Engineer: The target is a BolA family transcriptional regulator from Pseudomonadota.

Target sequence: MIDPEQIKGWIAESLACDHVQVDGDGHHFEAVIVSPAFRGKSRVQQHQLVYAALGERMRADIHALSMKTFTPEDWQQAGRG

Starting antibody Fv: VH: QVQLTESGPGLVAPSQSLSITCTVSGFSLSKYEMHWVRQPPGKGLEWLVVITKKGKTYYNSALKSRLSISKDNSKSQVFLKMNSLQTDDTAMYYCARLWLSSYWGQGTTLTVSS VL: DIELTQSPATLSVTPGDSVSLSCRASQSVGIKLHWYQQKSHESPRLLIKYADWRSSGIPSRFSGSGSGTDFTLSINSVETEDFGMYFCQQSSYTRYTFGGGTKLEIK

Analyst: All structures and binding outcomes here are computed predictions, not measurements.

Engineer: I number each chain sequentially, marking heavy and light residues H: and L: and leaving target residues unprefixed. Is the L:D52→T/L:Y93→E variant predicted to out-bind the starting design?

Analyst: No, it falls far short, with no reliable binding arrangement. In the starting design, L:D52 in CDR-L2 forms salt bridges with R43 and K68, and L:Y93 in CDR-L3 rests against A78. Threonine cannot supply that negative charge, but either edit could be responsible.

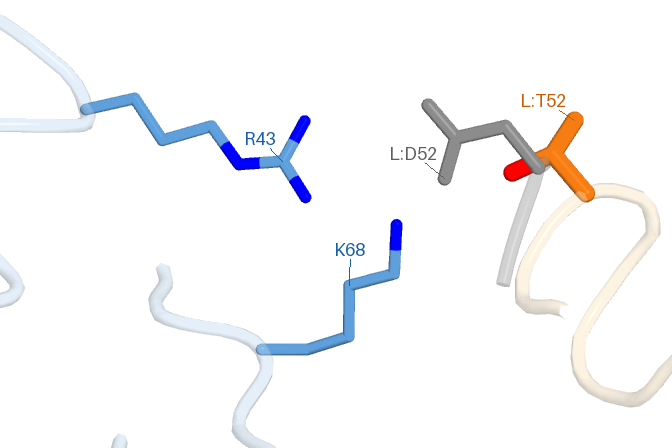
L:D52→T near target R43 and K68, with the old side chain gray, the new one orange and target residues blue. Only one of the repeated predictions is pictured each time, with dashes for its possible hydrogen bonds; the description keeps to bonds found in a majority of the models.

Engineer: Does H:L100→R make this a weaker binder in the predictions?

Analyst: Yes, far weaker. H:L100 in CDR-H3 lies across the target's strands, touching Q21, V22, D23, E30, A31 and V32. The arginine variant cannot be placed with confidence. Despite the nearby acids, this spot probably suits a compact hydrophobic group better than a long, charged one.

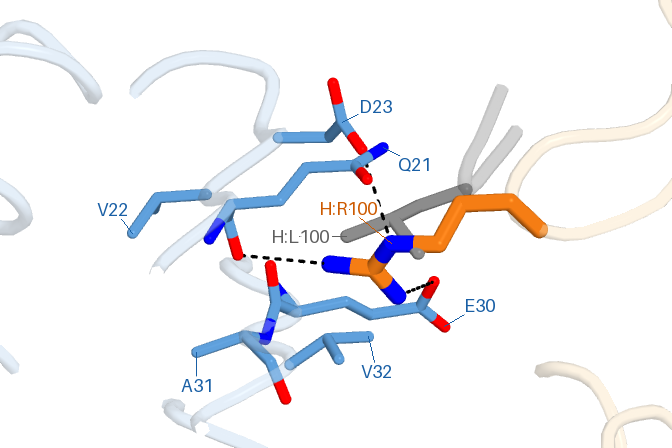
H:L100→R with target Q21, V22, D23, E30, A31 and V32.

Engineer: Is L:Y93→H expected to bind more tightly than the running best?

Analyst: No, predicted binding is essentially unchanged. Tyrosine's packing on A78 gives way to a backbone hydrogen bond with R80, while neighboring L:S92 loses its backbone bond to A78. It looks like an even trade, and tyrosine stays.

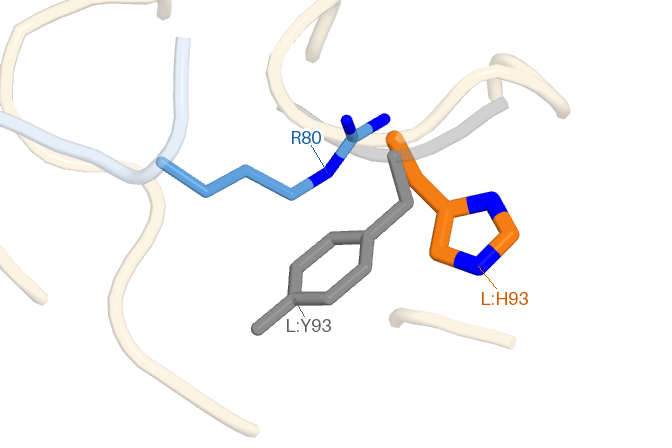
L:Y93→H near target R80, with the old binder laid onto the new pose.

Engineer: Would H:L100→Y be expected to raise or lower binding?

Analyst: Lower it, most likely. No dependable model of the complex emerges. Tyrosine offers nonpolar surface, but its rigid ring and hydroxyl may fit poorly where leucine nestles against V22, A31 and V32.

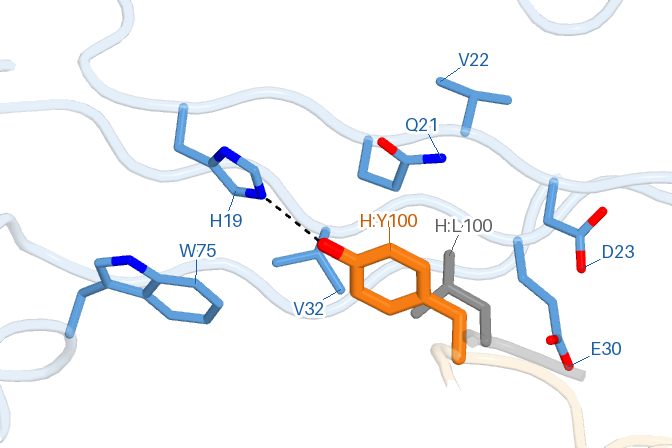
H:L100→Y with target H19, Q21, V22, D23, E30, V32 and W75.

Engineer: Does L:W53→D/L:T94→M help or hurt predicted binding?

Analyst: It hurts badly, leaving the docking uncertain. L:W53 in CDR-L2 covers E30, S66, M67 and K68 and hydrogen-bonds to S66. L:T94 in CDR-L3 hydrogen-bonds to the backbone of A78 and G79 and packs against G79 and R80. One edit removes a broad ring and the other a hydroxyl, and their effects cannot be separated.

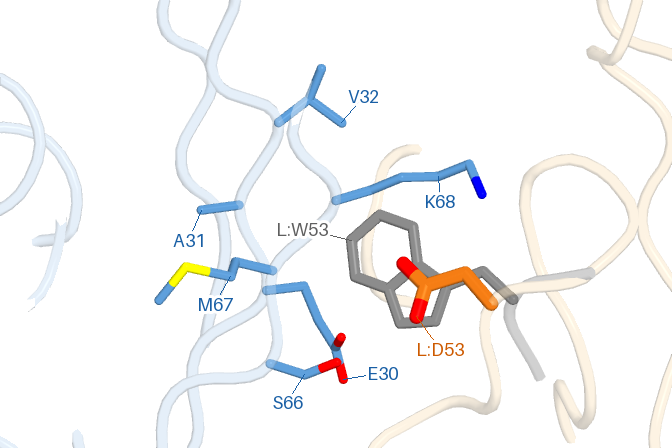
L:W53→D with target E30, A31, V32, S66, M67 and K68.

Engineer: Would H:K31→R be predicted to outcompete the running best?

Analyst: Plausibly not; they look evenly matched. The CDR-H1 lysine only grazes D3, whereas arginine forms a salt bridge with it. However, the H:E33 bridge to R80 disappears, along with L:Y50's packing on F70 and L:S92's bond to A78. These may offset the gain, and the edit is dropped.

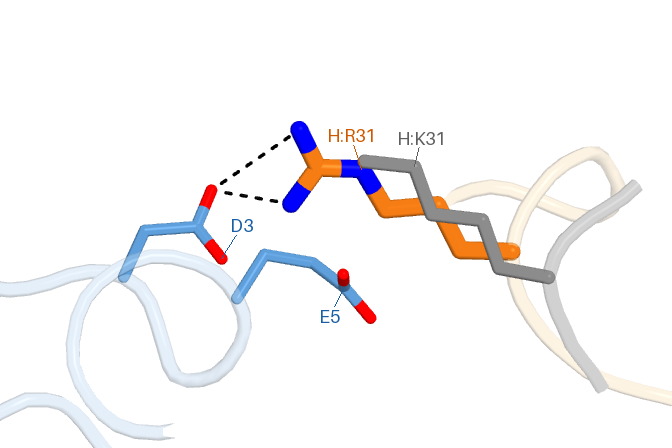
H:K31→R near target D3 and E5.

Engineer: Can L:K32→H out-bind the running best in the models?

Analyst: Yes, it can, and it becomes the running best. The CDR-L1 lysine runs along W75, Q76 and Q77, hydrogen-bonding to the Q76 backbone. Histidine bonds to the W75 backbone instead and packs against W75 and Q77. A compact polar ring may suit this helix end better than a flexible chain. Nearby, L:I31 reaches W75, and L:Y50 trades packing on V32, K68 and F70 for a hydrogen bond to Q21.

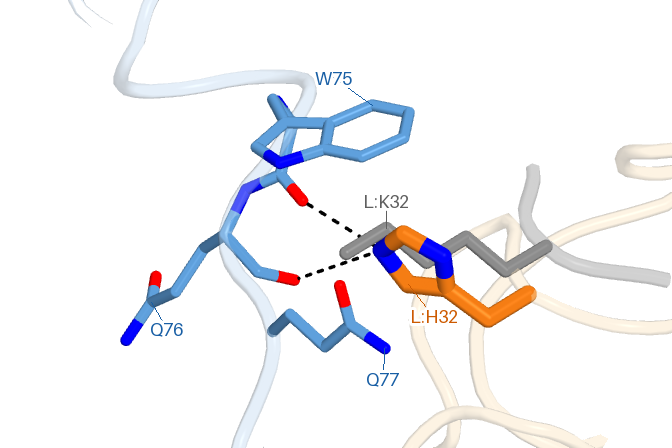
L:K32→H with target W75, Q76 and Q77.

Engineer: Does H:R97→K/L:S92→A weaken predicted binding?

Analyst: No, it is about the same. Lysine preserves the CDR-H3 salt bridge to D23. Alanine keeps the backbone bond to A78 and adds one to G79, neither of which needs serine's hydroxyl. The pair is not kept.

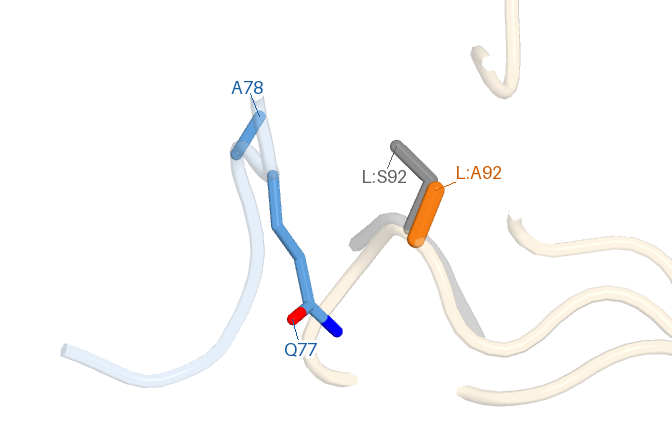
L:S92→A near target Q77 and A78.

Engineer: Is H:W99→K modelled to bind more tightly than the running best?

Analyst: No, much more weakly. The CDR-H3 tryptophan lies against Q21 and D23. Lysine still touches D23 and hydrogen-bonds to the V22 backbone, but leaves Q21. Other backbone bonds appear, while L:I31 loses its packing on W75 and L:H32 its bond there. Extra polar contacts apparently cannot replace the broad ring.

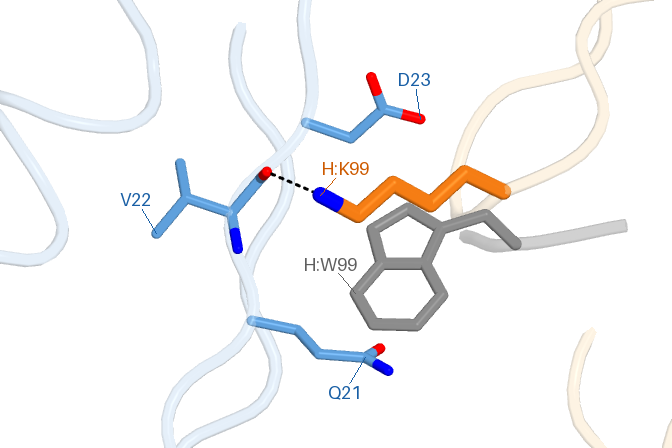
H:W99→K with target Q21, V22 and D23.

Engineer: Should we expect H:S101→K to raise or lower binding?

Analyst: Neither, most likely. This CDR-H3 serine already hydrogen-bonds to E30. Lysine makes that a salt bridge and adds packing and a backbone bond with D23, while H:Y32 loses its packing there. The cost of pulling charged groups out of water may cancel the benefit. Serine stays.

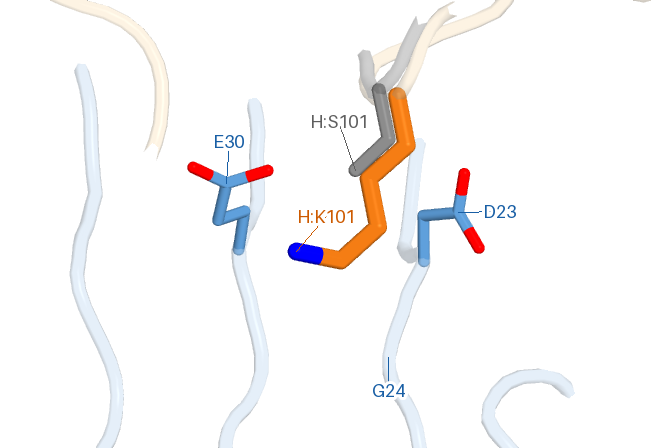
H:S101→K with target D23, G24 and E30.

Engineer: In the predictions, does H:L100→S help or hurt?

Analyst: It hurts. Serine hydrogen-bonds to Q21 and D23 but gives up leucine's packing on V22, D23, E30 and A31. H:W99 also loses its packing on D23. Together with the arginine and tyrosine results, this suggests the site needs both leucine's size and its hydrophobicity.

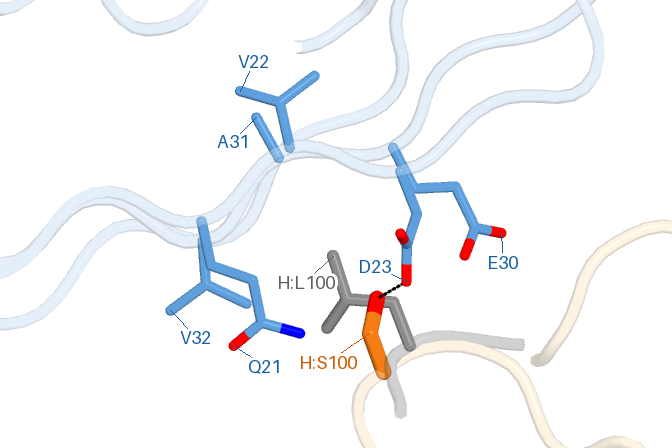
H:L100→S with target Q21, V22, D23, E30, A31 and V32.

Engineer: Would L:W53→F be expected to outcompete the running best?

Analyst: Yes, plausibly it would, so it is carried forward. Phenylalanine retains tryptophan's packing on V32, S66, M67 and K68 but leaves E30. L:S56 now packs against E30 and bonds to it through its backbone, and L:Y50 regains V32, though H:Y32 lets go of D23. The smaller ring may let CDR-L2 settle more snugly on the strands.

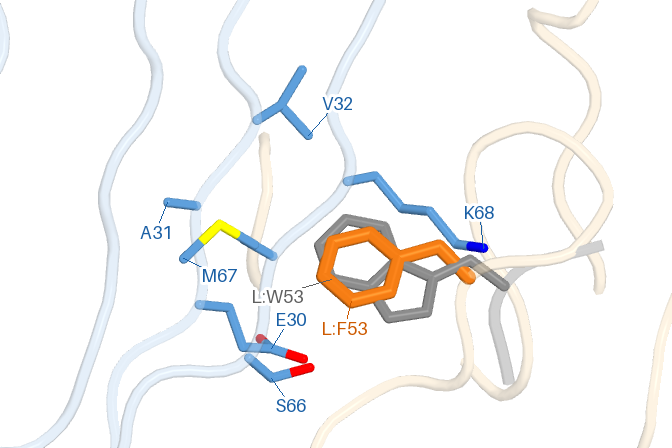
L:W53→F with target E30, A31, V32, S66, M67 and K68.

Engineer: Can L:Y50→W/L:F53→W beat the running best on predicted binding?

Analyst: No, it falls short. L:W50 adds packing on F70 but lacks tyrosine's hydrogen bond to Q21. L:W53 touches E30 and bonds to S66, while L:S56 loses its packing on E30. Undoing the previous round's edit probably contributes, so the effect of L:Y50→W alone is unclear.

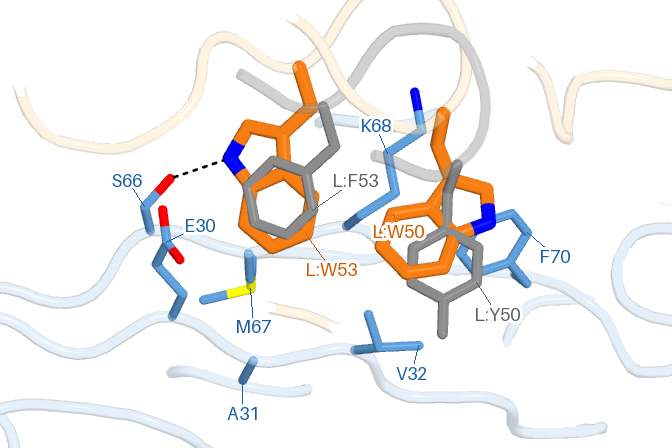
L:Y50→W/L:F53→W with target E30, A31, V32, S66, M67, K68 and F70.

Engineer: Does L:S92→A by itself make a weaker binder, as modelled?

Analyst: No, binding is essentially unchanged. Either residue makes the same backbone bond to A78, so the hydroxyl seems dispensable. The running best stands.

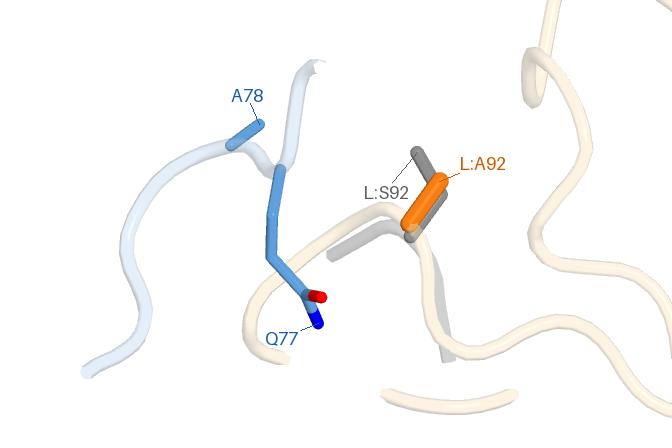
L:S92→A beside target Q77 and A78.

Engineer: Is L:F53→Q predicted to bind more tightly than the running best?

Analyst: No, far more weakly, and its placement on the target is unreliable. A flexible, polar amide probably cannot replace the flat hydrophobic face that phenylalanine presents to V32, S66, M67 and K68.

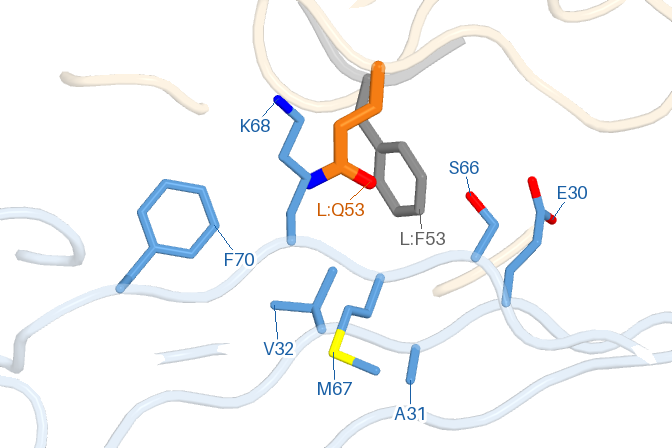
L:F53→Q laid onto the earlier design's pose, with target E30, A31, V32, S66, M67, K68 and F70.

Engineer: Would L:F53→N/L:Y93→L be expected to raise or lower binding?

Analyst: Lower it sharply, most likely, with no convincing complex. The pair removes the rings resting on the V32 patch and on A78. Given the glutamine result, asparagine is the likelier cause, though leucine's share is unknown.

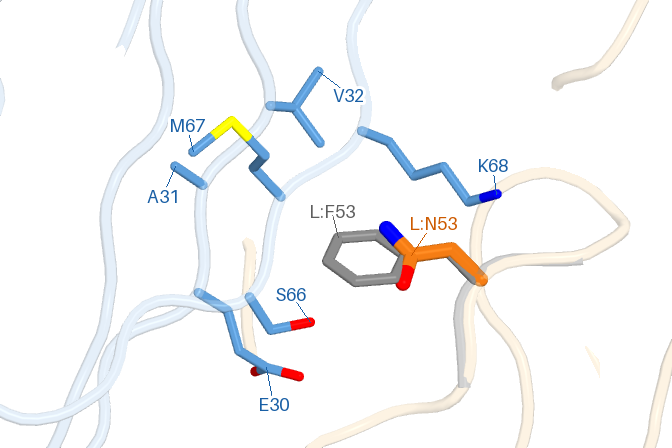
L:F53→N laid onto the earlier design's pose, with target E30, A31, V32, S66, M67 and K68.

Engineer: Is L:S92→A/L:Y93→T predicted to help or hurt?

Analyst: It helps, and both edits are kept. The backbone bond from L:S92 and the packing of L:Y93, both with A78, fade: alanine only brushes A78, and threonine skims R80. These contacts do not explain the gain. Since L:S92→A alone ties on the same background, threonine seems to matter, alone or together with alanine.

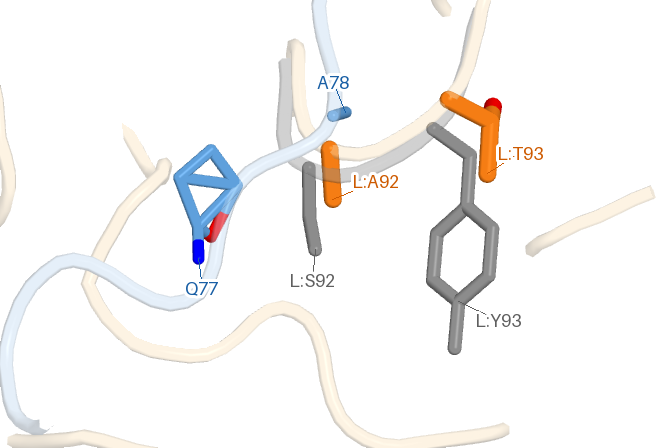
L:S92→A/L:Y93→T near target Q77 and A78.

Engineer: Which design is best overall?

Analyst: The one carrying L:K32→H/L:W53→F/L:S92→A/L:Y93→T. Its modelled interface is confident, and its predicted binding is far better than the starting design's.

Final sequence: VH: QVQLTESGPGLVAPSQSLSITCTVSGFSLSKYEMHWVRQPPGKGLEWLVVITKKGKTYYNSALKSRLSISKDNSKSQVFLKMNSLQTDDTAMYYCARLWLSSYWGQGTTLTVSS VL: DIELTQSPATLSVTPGDSVSLSCRASQSVGIHLHWYQQKSHESPRLLIKYADFRSSGIPSRFSGSGSGTDFTLSINSVETEDFGMYFCQQSATTRYTFGGGTKLEIK

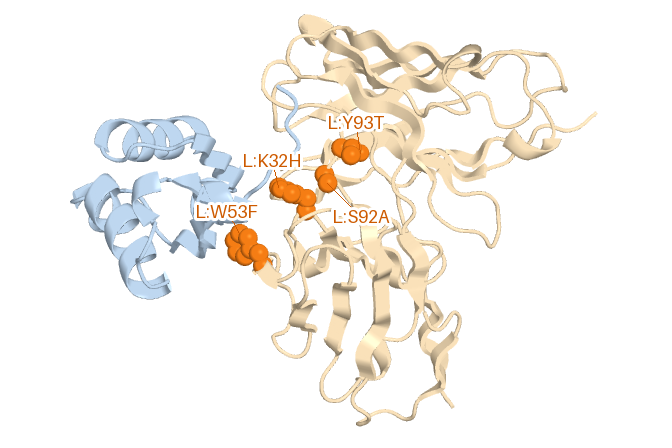
The whole final complex, with the target pale blue, the binder pale orange and side chains that differ from the start as orange spheres.

Engineer: What does this target want from a binder?

Analyst: The predictions favor well-fitted hydrophobic cover on its strands: leucine at H:100 against V22, A31 and V32, tryptophan at H:99 over Q21 and D23, and phenylalanine at L:53 across V32, S66, M67 and K68. They also favor histidine at L:32 beside W75, and the small alanine and threonine pair at L:92 and L:93.

Around that core, the best model keeps L:Y50 bonded to Q21 and L:T94 against R80. It pairs H:K31 with D3, H:E33 with R80, H:R97 with D23, L:K49 with E30 and L:D52 with K68, though these pairings are not shown to be individually essential.

The predictions argue against charged or small polar replacements at H:99, H:100 and L:53, and against larger rings at the latter two. Adding a salt bridge at H:31 or H:101 brings no predicted gain, so fit appears to matter more than extra polar contacts.